The target is a DNA-binding protein from Burkholderia.

Target sequence: MQDIIPRDVPVGEAMALLAGLLVKCIDEDDLRTAQELMKHELFNSRTLEGVVLYARRETESAFLERINALHDQLAEHAEERDMSQAHLAQLQAEQRERQDQAMRERQKAIKPAQAARLAGAKNTKIVEEFNRRRRSGEDFQGRNVCSDIAARFGVTADHVRKLKRAWLAT

Starting minibinder: MSSERKRRVRRKLRPLLRSFLRFFSSFSRVEESGGEDEEDSEELEKAAKELTKSTKEFREEMA

Computed backbone of the complex, before any changes:
């Protein structure tokens, strides 16, 4: 540490170097090095009083440039964290949209299967009605038989006629 | 050093950096302006006191 800050260096330059080393200790969680940095004379209260008195008699723009660089480093760390949080939020939103799309596609697949099951159930009931009428000795040759059954089960008379032909052929 | 003591020391390190940067920034402003601004002189004195306090607190936790 002492080898990094030569005696001939202006006080502000020494401060910039110490600030950089302290930032590094925080980033790396290096408490031991931070403790060694605190042994530097610039952390002595009497030395700080002397630095204040010295500053009131001298101006130097190089130290402002170092302060701005350190402020930029701190701002950059905060910005990186904010950008990471924004990226995470975007990924979460995209996942929710994919899940919503998958649910919509599942609903599209379920409706045709339900319609097919319902159609099969109607055909079964119509065939049972044919069997019932046969057992009862009721007339199957009457002009209105297929249309009566069609009206009862909510299908077309042509549908019932096709079913009747298939049922008689077995 | 205990896990709780290490945590307390870590909590002192950020205020230390903040107070150091405040002092450094204030020092540079006083130097640039030639030290004639009463407001700048008051800020520099406040920053020096705050840095002294933060340094003392860190040293006490590390002792």
């Amino acid at each position: 540490m002492q080898d990094i800050i030569p005696r001939d260096v202006p006080v502000g330059e020494a401060m910039a170097l110490l600030a950089g080393l302290l930032v590094k200790c925080i980033d790396e969680d290096d408490l031991r090095t931070a403790q060694e940095l605190m042994k530097h004379e610039l952390f002595n209260s009497r030395t700080l009083e002397g630095v204040v008195l010295y500053a009131r008699r001298e101006t130097e723009s190089a130290f402002l440039e170092r302060i701005n660089a350190l402020h930029d480093q701190l701002a950059e760390h905060a910005e990186e964290r904010d950008m990471s949080q924004a990226h995470l939020a975007q990924l979460q939103a995209e996942q929710r949209e994919r899940q919503d799309q998958a649910m919509r596609e599942r609903q599209k697949a379920i409706k045709p299967a339900q319609a097919a099951r319902l159609a099969g159930a109607k055909n079964t009931k119509i065939v049972e009605e044919f069997n019932r009428r046969r057992r009862s000795g009721e007339d199957f040759q009457g002009r209105n038989v297929c249309s009566d059954i069609a009206a009862r089960f909510g299908v077309t008379a042509d549908h019932v006629r096709k079913l009747k032909r298939a049922w008689l052929a077995t | 050093m205990s896990s709780e003591r290490k945590r307390r020391v870590r909590r002192k390190l950020r205020p230390l950096l903040r107070s150091f940067l405040r002092f450094f920034s204030s020092f540079s402003r006083v130097e640039e302006s030639g030290g004639e601004d009463e407001e700048d002189s008051e800020e520099l004195e406040k920053a020096a006191k705050e840095l002294t306090k933060s340094t003392k607190e860190f040293r006490e936790e590390m002792a």

Every structure and effect on binding described here is a computed estimate, and none has been measured.

Step 1 gives the binder isoleucine in place of Leu51, histidine in place of Thr52 and valine in place of Arg59, all in helix 2. Predicted affinity falls sharply relative to the starting design, which remains the reference. There, Leu51 rests on the target's Leu48, Thr52 grazes the target, and Arg59 hydrogen-bonds to the backbone of target Met38. Valine's side chain cannot make that bond, but the variant has no reliable pose from which to apportion blame.

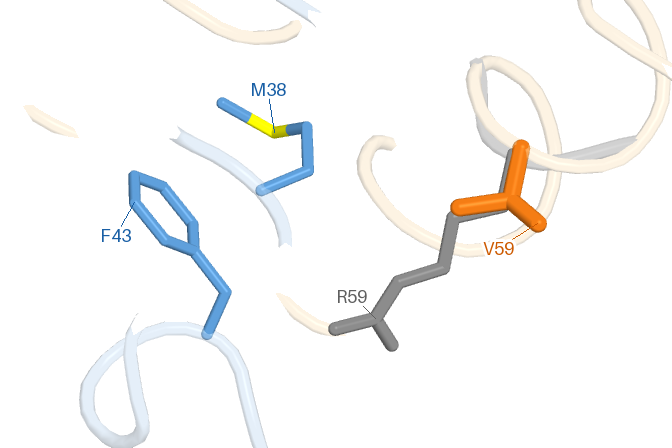
Valine (new, orange) in place of Arg59 (old, gray), overlaid on the earlier pose beside target Met38 and Phe43 (blue). Only one of the repeated predictions is pictured each time, with dashes for its possible hydrogen bonds; the description keeps to bonds found in a majority of the models.

Step 2 introduces phenylalanine in place of Arg10, asparagine in place of Glu31 and serine in place of Met62. The set is predicted to be harmful. In the reference, Arg10 forms a salt bridge with target Asp29, Glu31 lies near the like-charged target Glu58, and Met62 touches target Gln35. Asparagine should ease the repulsion, but the variant cannot be placed with confidence and the cause is unresolved.

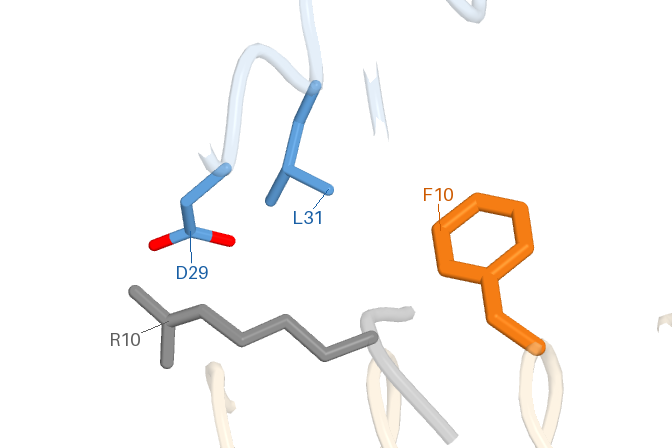
Phenylalanine in place of Arg10, overlaid on the earlier pose near target Asp29 and Leu31.

Step 3 tests arginine in place of Ser28, lysine in place of Glu32 and glutamine in place of Leu44. Predicted affinity is essentially unchanged, and the reference stands. Binder positions 28 and 32 go from marginal contacts to no lasting ones, while glutamine meets target Val52 as leucine does. These sites seem to tolerate polar side chains.

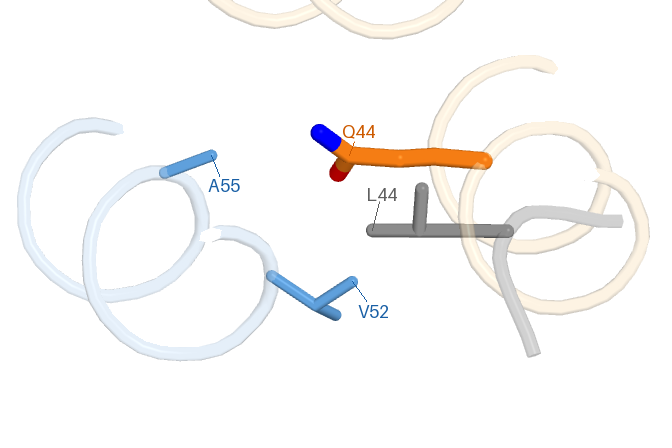
Glutamine in place of Leu44, with target Val52 and Ala55.

Step 4 brings valine in place of Phe20, tyrosine in place of Phe23 and arginine in place of Phe58. Predicted affinity is much lower, and no dependable pose emerges. In the reference, Phe20 lies against the target's Met15, Leu18, Ala19 and Phe43; Phe23 against its Met15, Leu48, Val51 and Val52; and Phe58 against its Ala34, Gln35 and Met38. These largely nonpolar surfaces are probably ill served by a smaller side chain, an added hydroxyl or a charge.

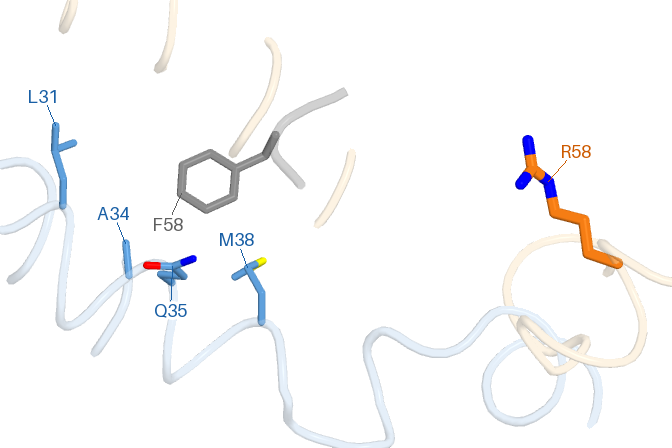
Arginine in place of Phe58, overlaid on the earlier pose with target Leu31, Ala34, Gln35 and Met38.

In step 5 the binder receives alanine in place of Phe24, leucine in place of Glu36 and alanine in place of Met62. Predicted affinity rises, and this variant becomes the reference. Ala24 keeps the contact with target Met15 but gives up the target's Gly12, Ala16 and Ile67. Leu36 reaches from the loop to target Phe63, where glutamate had no steady partner. Ala62 stays against target Gln35 and adds a backbone hydrogen bond to it. The new contacts may account for the gain, and a ring at position 24 appears dispensable.

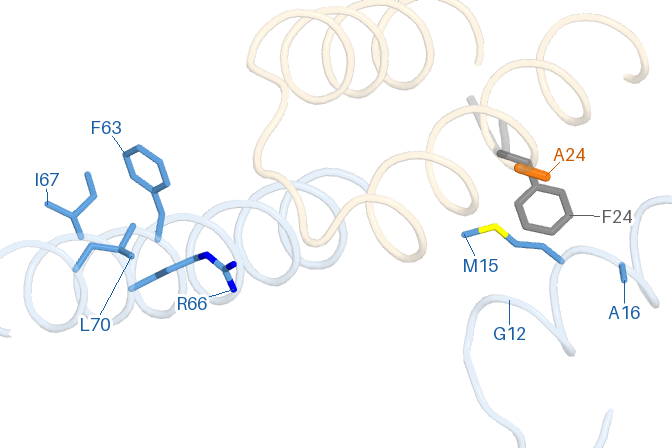
Alanine in place of Phe24, with target residues including Gly12, Met15, Ala16 and Ile67.

Step 6 places tyrosine at two binder sites, in place of Arg10 and of Phe20. The pair is predicted to be very harmful, and the pose becomes uncertain. Arg10 can no longer pair with target Asp29, but the likelier problem is at position 20, where a hydroxyl would enter the nonpolar patch around target Leu18, Leu22 and Phe43.

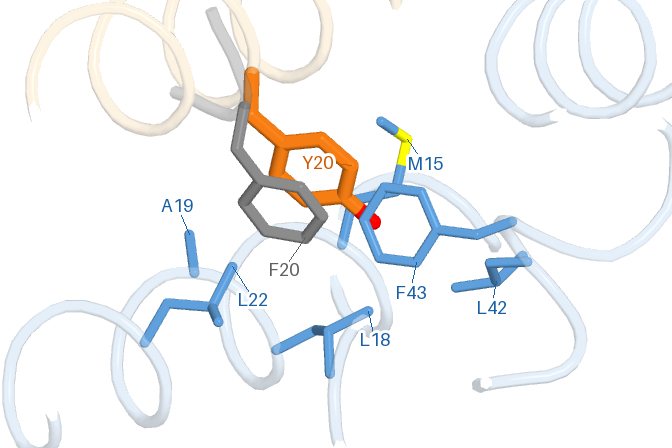
Tyrosine in place of Phe20, among target Met15, Leu18, Ala19, Leu22 and Phe43.

Step 7 uses histidine in place of both Phe20 and Phe58. Predicted affinity falls steeply, with no trustworthy pose. Histidine keeps a flat ring but is smaller and more polar, so it is presumably a poor match for target Met15 and Phe43 at the first site, or target Met38 at the second.

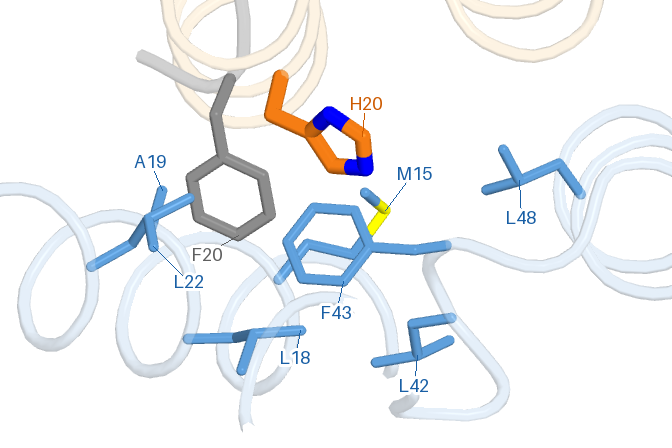
Histidine in place of Phe20, among target Met15, Leu18, Ala19, Leu22 and Phe43.

Step 8 combines leucine in place of Arg10 with isoleucine in place of Thr55. Predicted affinity is higher, and both swaps enter the reference. Leu10 still lies against target Asp29 and Leu31, so the lost salt bridge is evidently not essential. Ile55 keeps threonine's contact with target Phe43 and also reaches target Met38. Elsewhere, binder Met1 and Phe58 gain target Leu31, while a few other contacts lapse. Fuller nonpolar coverage is a plausible explanation, though neither swap is tested alone.

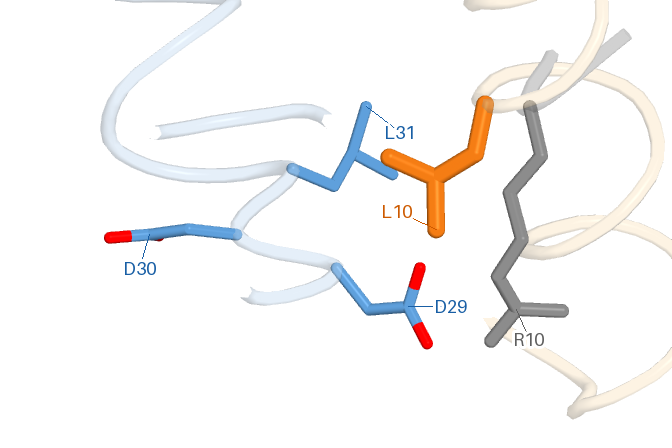
Leucine in place of Arg10, with target Asp29, Asp30 and Leu31.

Step 9 gives the binder phenylalanine in place of Leu10, tyrosine in place of Leu21 and leucine in place of Ala48. Predicted affinity falls, so the reference is kept. Each larger side chain touches more of the target: Phe10 adds Ile26 and Asp30, Tyr21 settles on Ala19 and Val23, and the new leucine extends along Leu48, Glu49 and Val52. Binder Leu13 loses target Ala34, but the contacts otherwise do little to explain the decline.

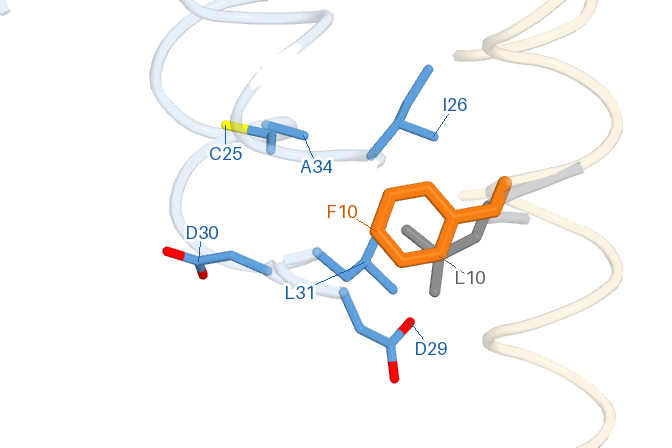
Phenylalanine in place of Leu10, with target residues including Ile26, Asp29, Asp30 and Leu31.

Step 10 tests aspartate in place of Ser28, leucine in place of Ala48 and lysine in place of Thr52. Together they are predicted to be helpful, and all are carried forward. Asp28 only brushes target Gly12. Whereas Ala48 hardly reaches target Val52, leucine again covers the target's Leu48, Glu49 and Val52, and Lys52 turns a marginal position into a salt bridge with that same glutamate. Nonpolar packing beside a complementary charge probably suits this target helix. The leucine's reappearance also suggests that the loss in step 9 arose from its companions.

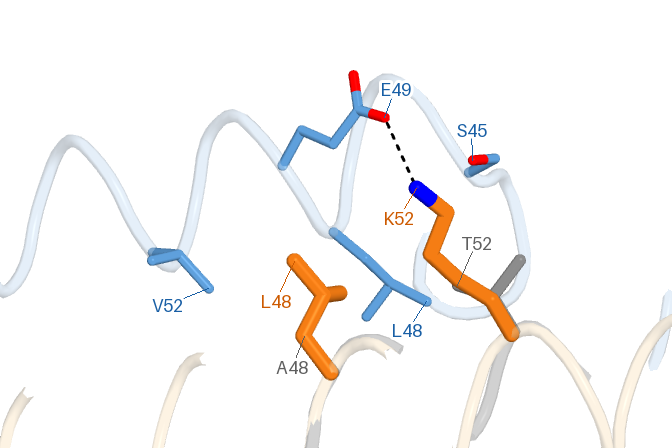
Leucine in place of Ala48 and lysine in place of Thr52, facing target Ser45, Leu48, Glu49 and Val52.

Step 11 introduces phenylalanine in place of Leu10, lysine in place of Leu36 and tyrosine in place of Phe58. The combination is predicted to be harmless but no improvement, and is not kept. Phe10 adds target Ile26, and binder Lys6 gains a salt bridge and a hydrogen bond with target Asp29. Against this, Tyr58 keeps target Met38 but loses Leu31 and Gln35, and binder Leu13 and Ile55 also shed contacts. Position 36 is peripheral with either side chain. Gains and losses may cancel.

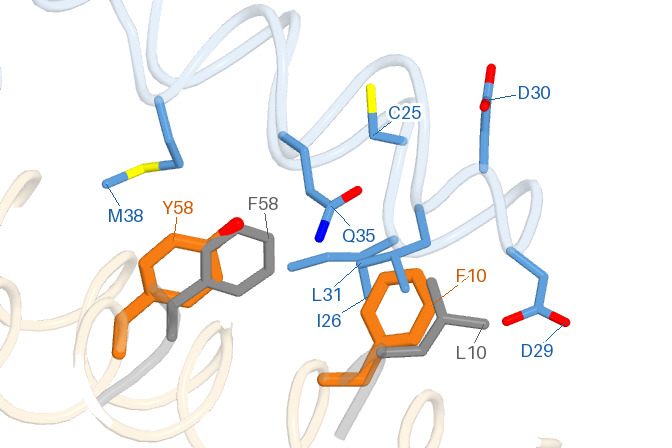
Phenylalanine in place of Leu10 and tyrosine in place of Phe58, with target Ile26, Asp29, Leu31, Gln35 and Met38.

Step 12 brings tyrosine in place of Phe20, histidine in place of Phe27 and phenylalanine in place of Leu36. Predicted affinity is far lower. The binder shifts, and none of the new residues holds a steady contact. In the reference, Phe27 spans the target's Val11, Gly12, Met15, Val51, Tyr54 and Ala55, and Phe20 also meets Met15. Making both rings more polar probably undermines this hydrophobic center.

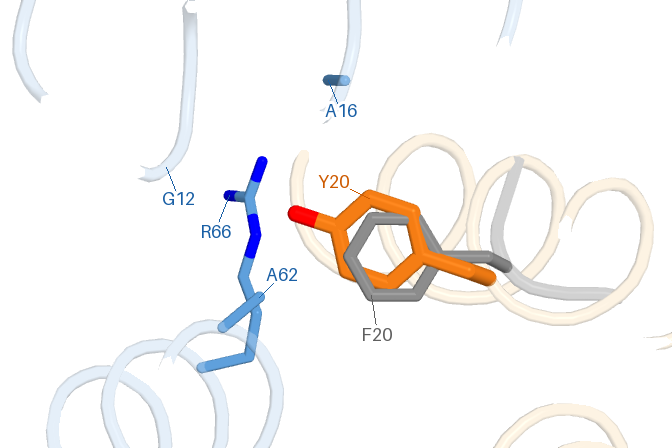
Tyrosine in place of Phe20, with the old binder overlaid on the new pose and target Gly12, Ala16, Ala62 and Arg66 drawn.

In step 13 the binder receives leucine in place of Met1, tyrosine in place of Leu16 and proline in place of Lys52. A large fall in affinity is predicted, and the pose is unreliable. The original residues meet target Leu31, Met38 and Glu49, respectively. Proline is a natural suspect, since it removes the salt bridge and lacks the backbone NH that helix 2 needs, although the other swaps may contribute.

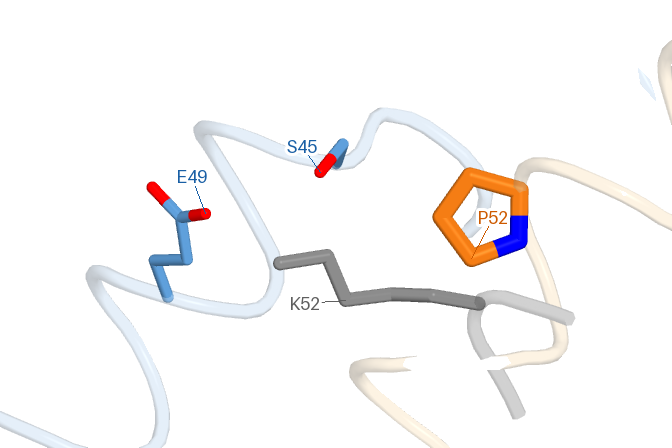
Proline in place of Lys52, overlaid on the earlier pose near target Ser45 and Glu49.

Step 14 gives the binder serine in place of Arg14, isoleucine in place of Leu48 and isoleucine in place of Ala62. Predicted affinity drops a long way, with no convincing pose. In the reference, Arg14 leans on target Ile26, Leu48 on the target helix bearing Val52, and Ala62 lightly on target Gln35. Serine may be too short, and isoleucine's branching near the backbone may fit less well, but these effects cannot be separated.

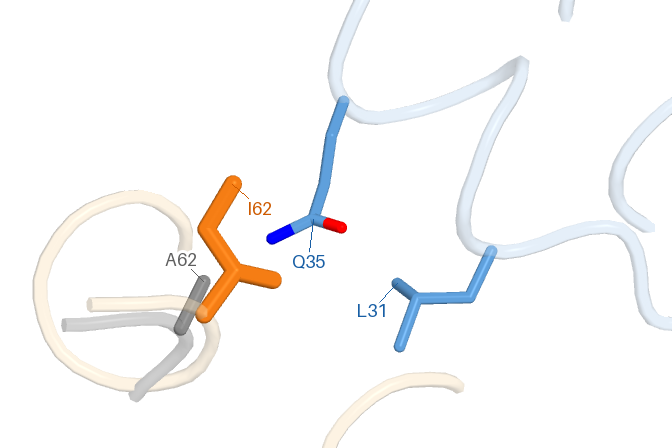
Isoleucine in place of Ala62, overlaid on the earlier pose with target Leu31 and Gln35.

Step 15 pairs phenylalanine in place of Leu21 with tyrosine in place of Phe58. Predicted affinity is lower. Phe21 makes fuller contact with target Ala19, while Tyr58 again loses target Leu31 and Gln35. Because step 11 absorbs the same tyrosine without net cost, and step 9 also declines with a ring at position 21, bulk at that position may be unfavorable.

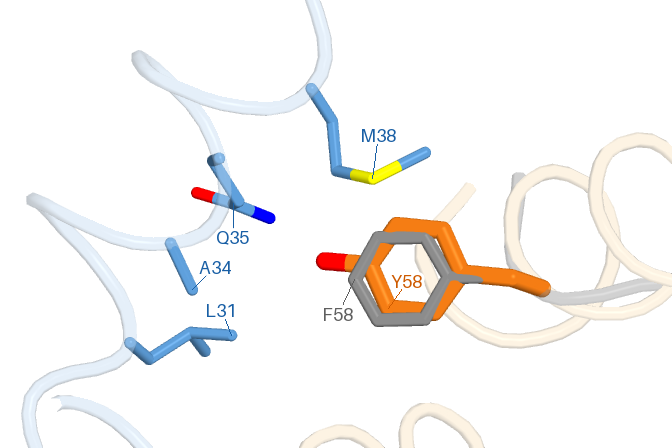
Tyrosine in place of Phe58, with the old binder overlaid on the new pose near target Leu31, Ala34, Gln35 and Met38.

Step 16 gives the binder phenylalanine in place of Val9, aspartate in place of Ser41 and aspartate in place of Leu48. The set is predicted to be strongly harmful. The binder adopts a different pose: position 9 moves from target Leu31 to target Leu48, and Asp41 loses serine's faint contact with target Arg56. Asp48 forms a salt bridge with that arginine instead of packing on the target. In the original pose its charge would lie near target Glu49, which may drive the rearrangement.

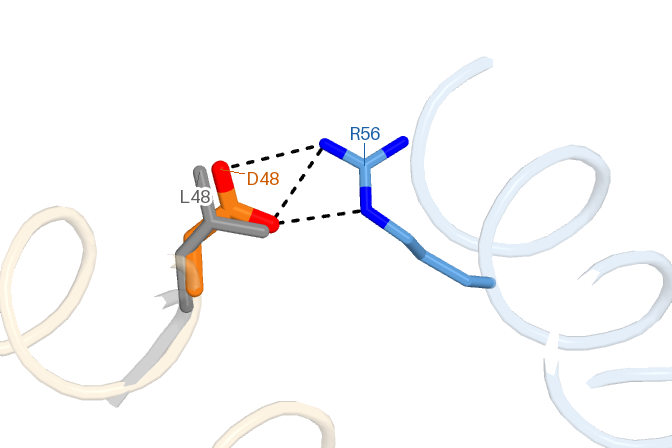
Aspartate in place of Leu48, with the old binder overlaid on the new pose and target Arg56 drawn.

The best design is the reference from step 10, which accumulates the swaps of steps 5, 8 and 10. Its predicted affinity is far higher than that of the starting design, and its interface is modelled with confidence.

Final sequence: MSSERKRRVLRKLRPLLRSFLRFASSFDRVEESGGLDEEDSEELEKALKELKKSIKEFREEAA

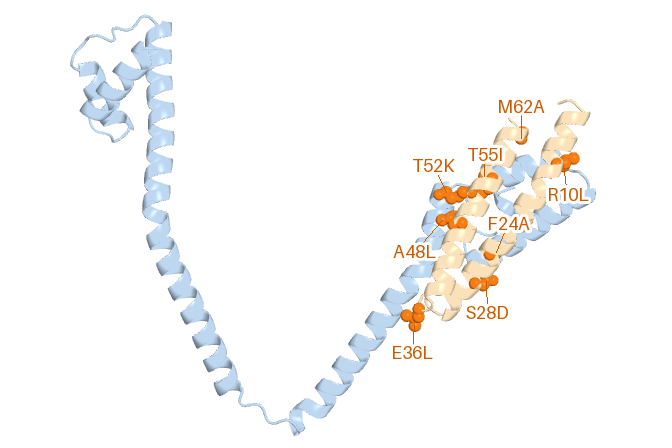
The final complex, with the target pale blue, the binder pale orange and side chains that differ from the start as orange spheres.

For this target, the predictions favor a broad nonpolar face. On binder helix 1, Phe20, Phe23 and Phe27 surround target Met15, with alanine sufficient at position 24, while Val9, Leu10, Leu13, Leu16 and Leu17 cover the target from Ala19 to Met38. On helix 2, Leu48 and Leu51 meet the target's Leu48, and Ile55 and Phe58 meet its Met38. Polar partners lie at the margins: binder Lys52 with target Glu49, binder Glu45 with target Arg56, and binder Arg59 with the target backbone at Met38 and Phe43.

The predictions disfavor smaller or more polar replacements for the central phenylalanines, especially Phe20, as well as arginine or histidine at binder position 58, rings at 21, aspartate or isoleucine at 48, and proline within helix 2. Because the swaps are always made in groups, each of these preferences remains an inference.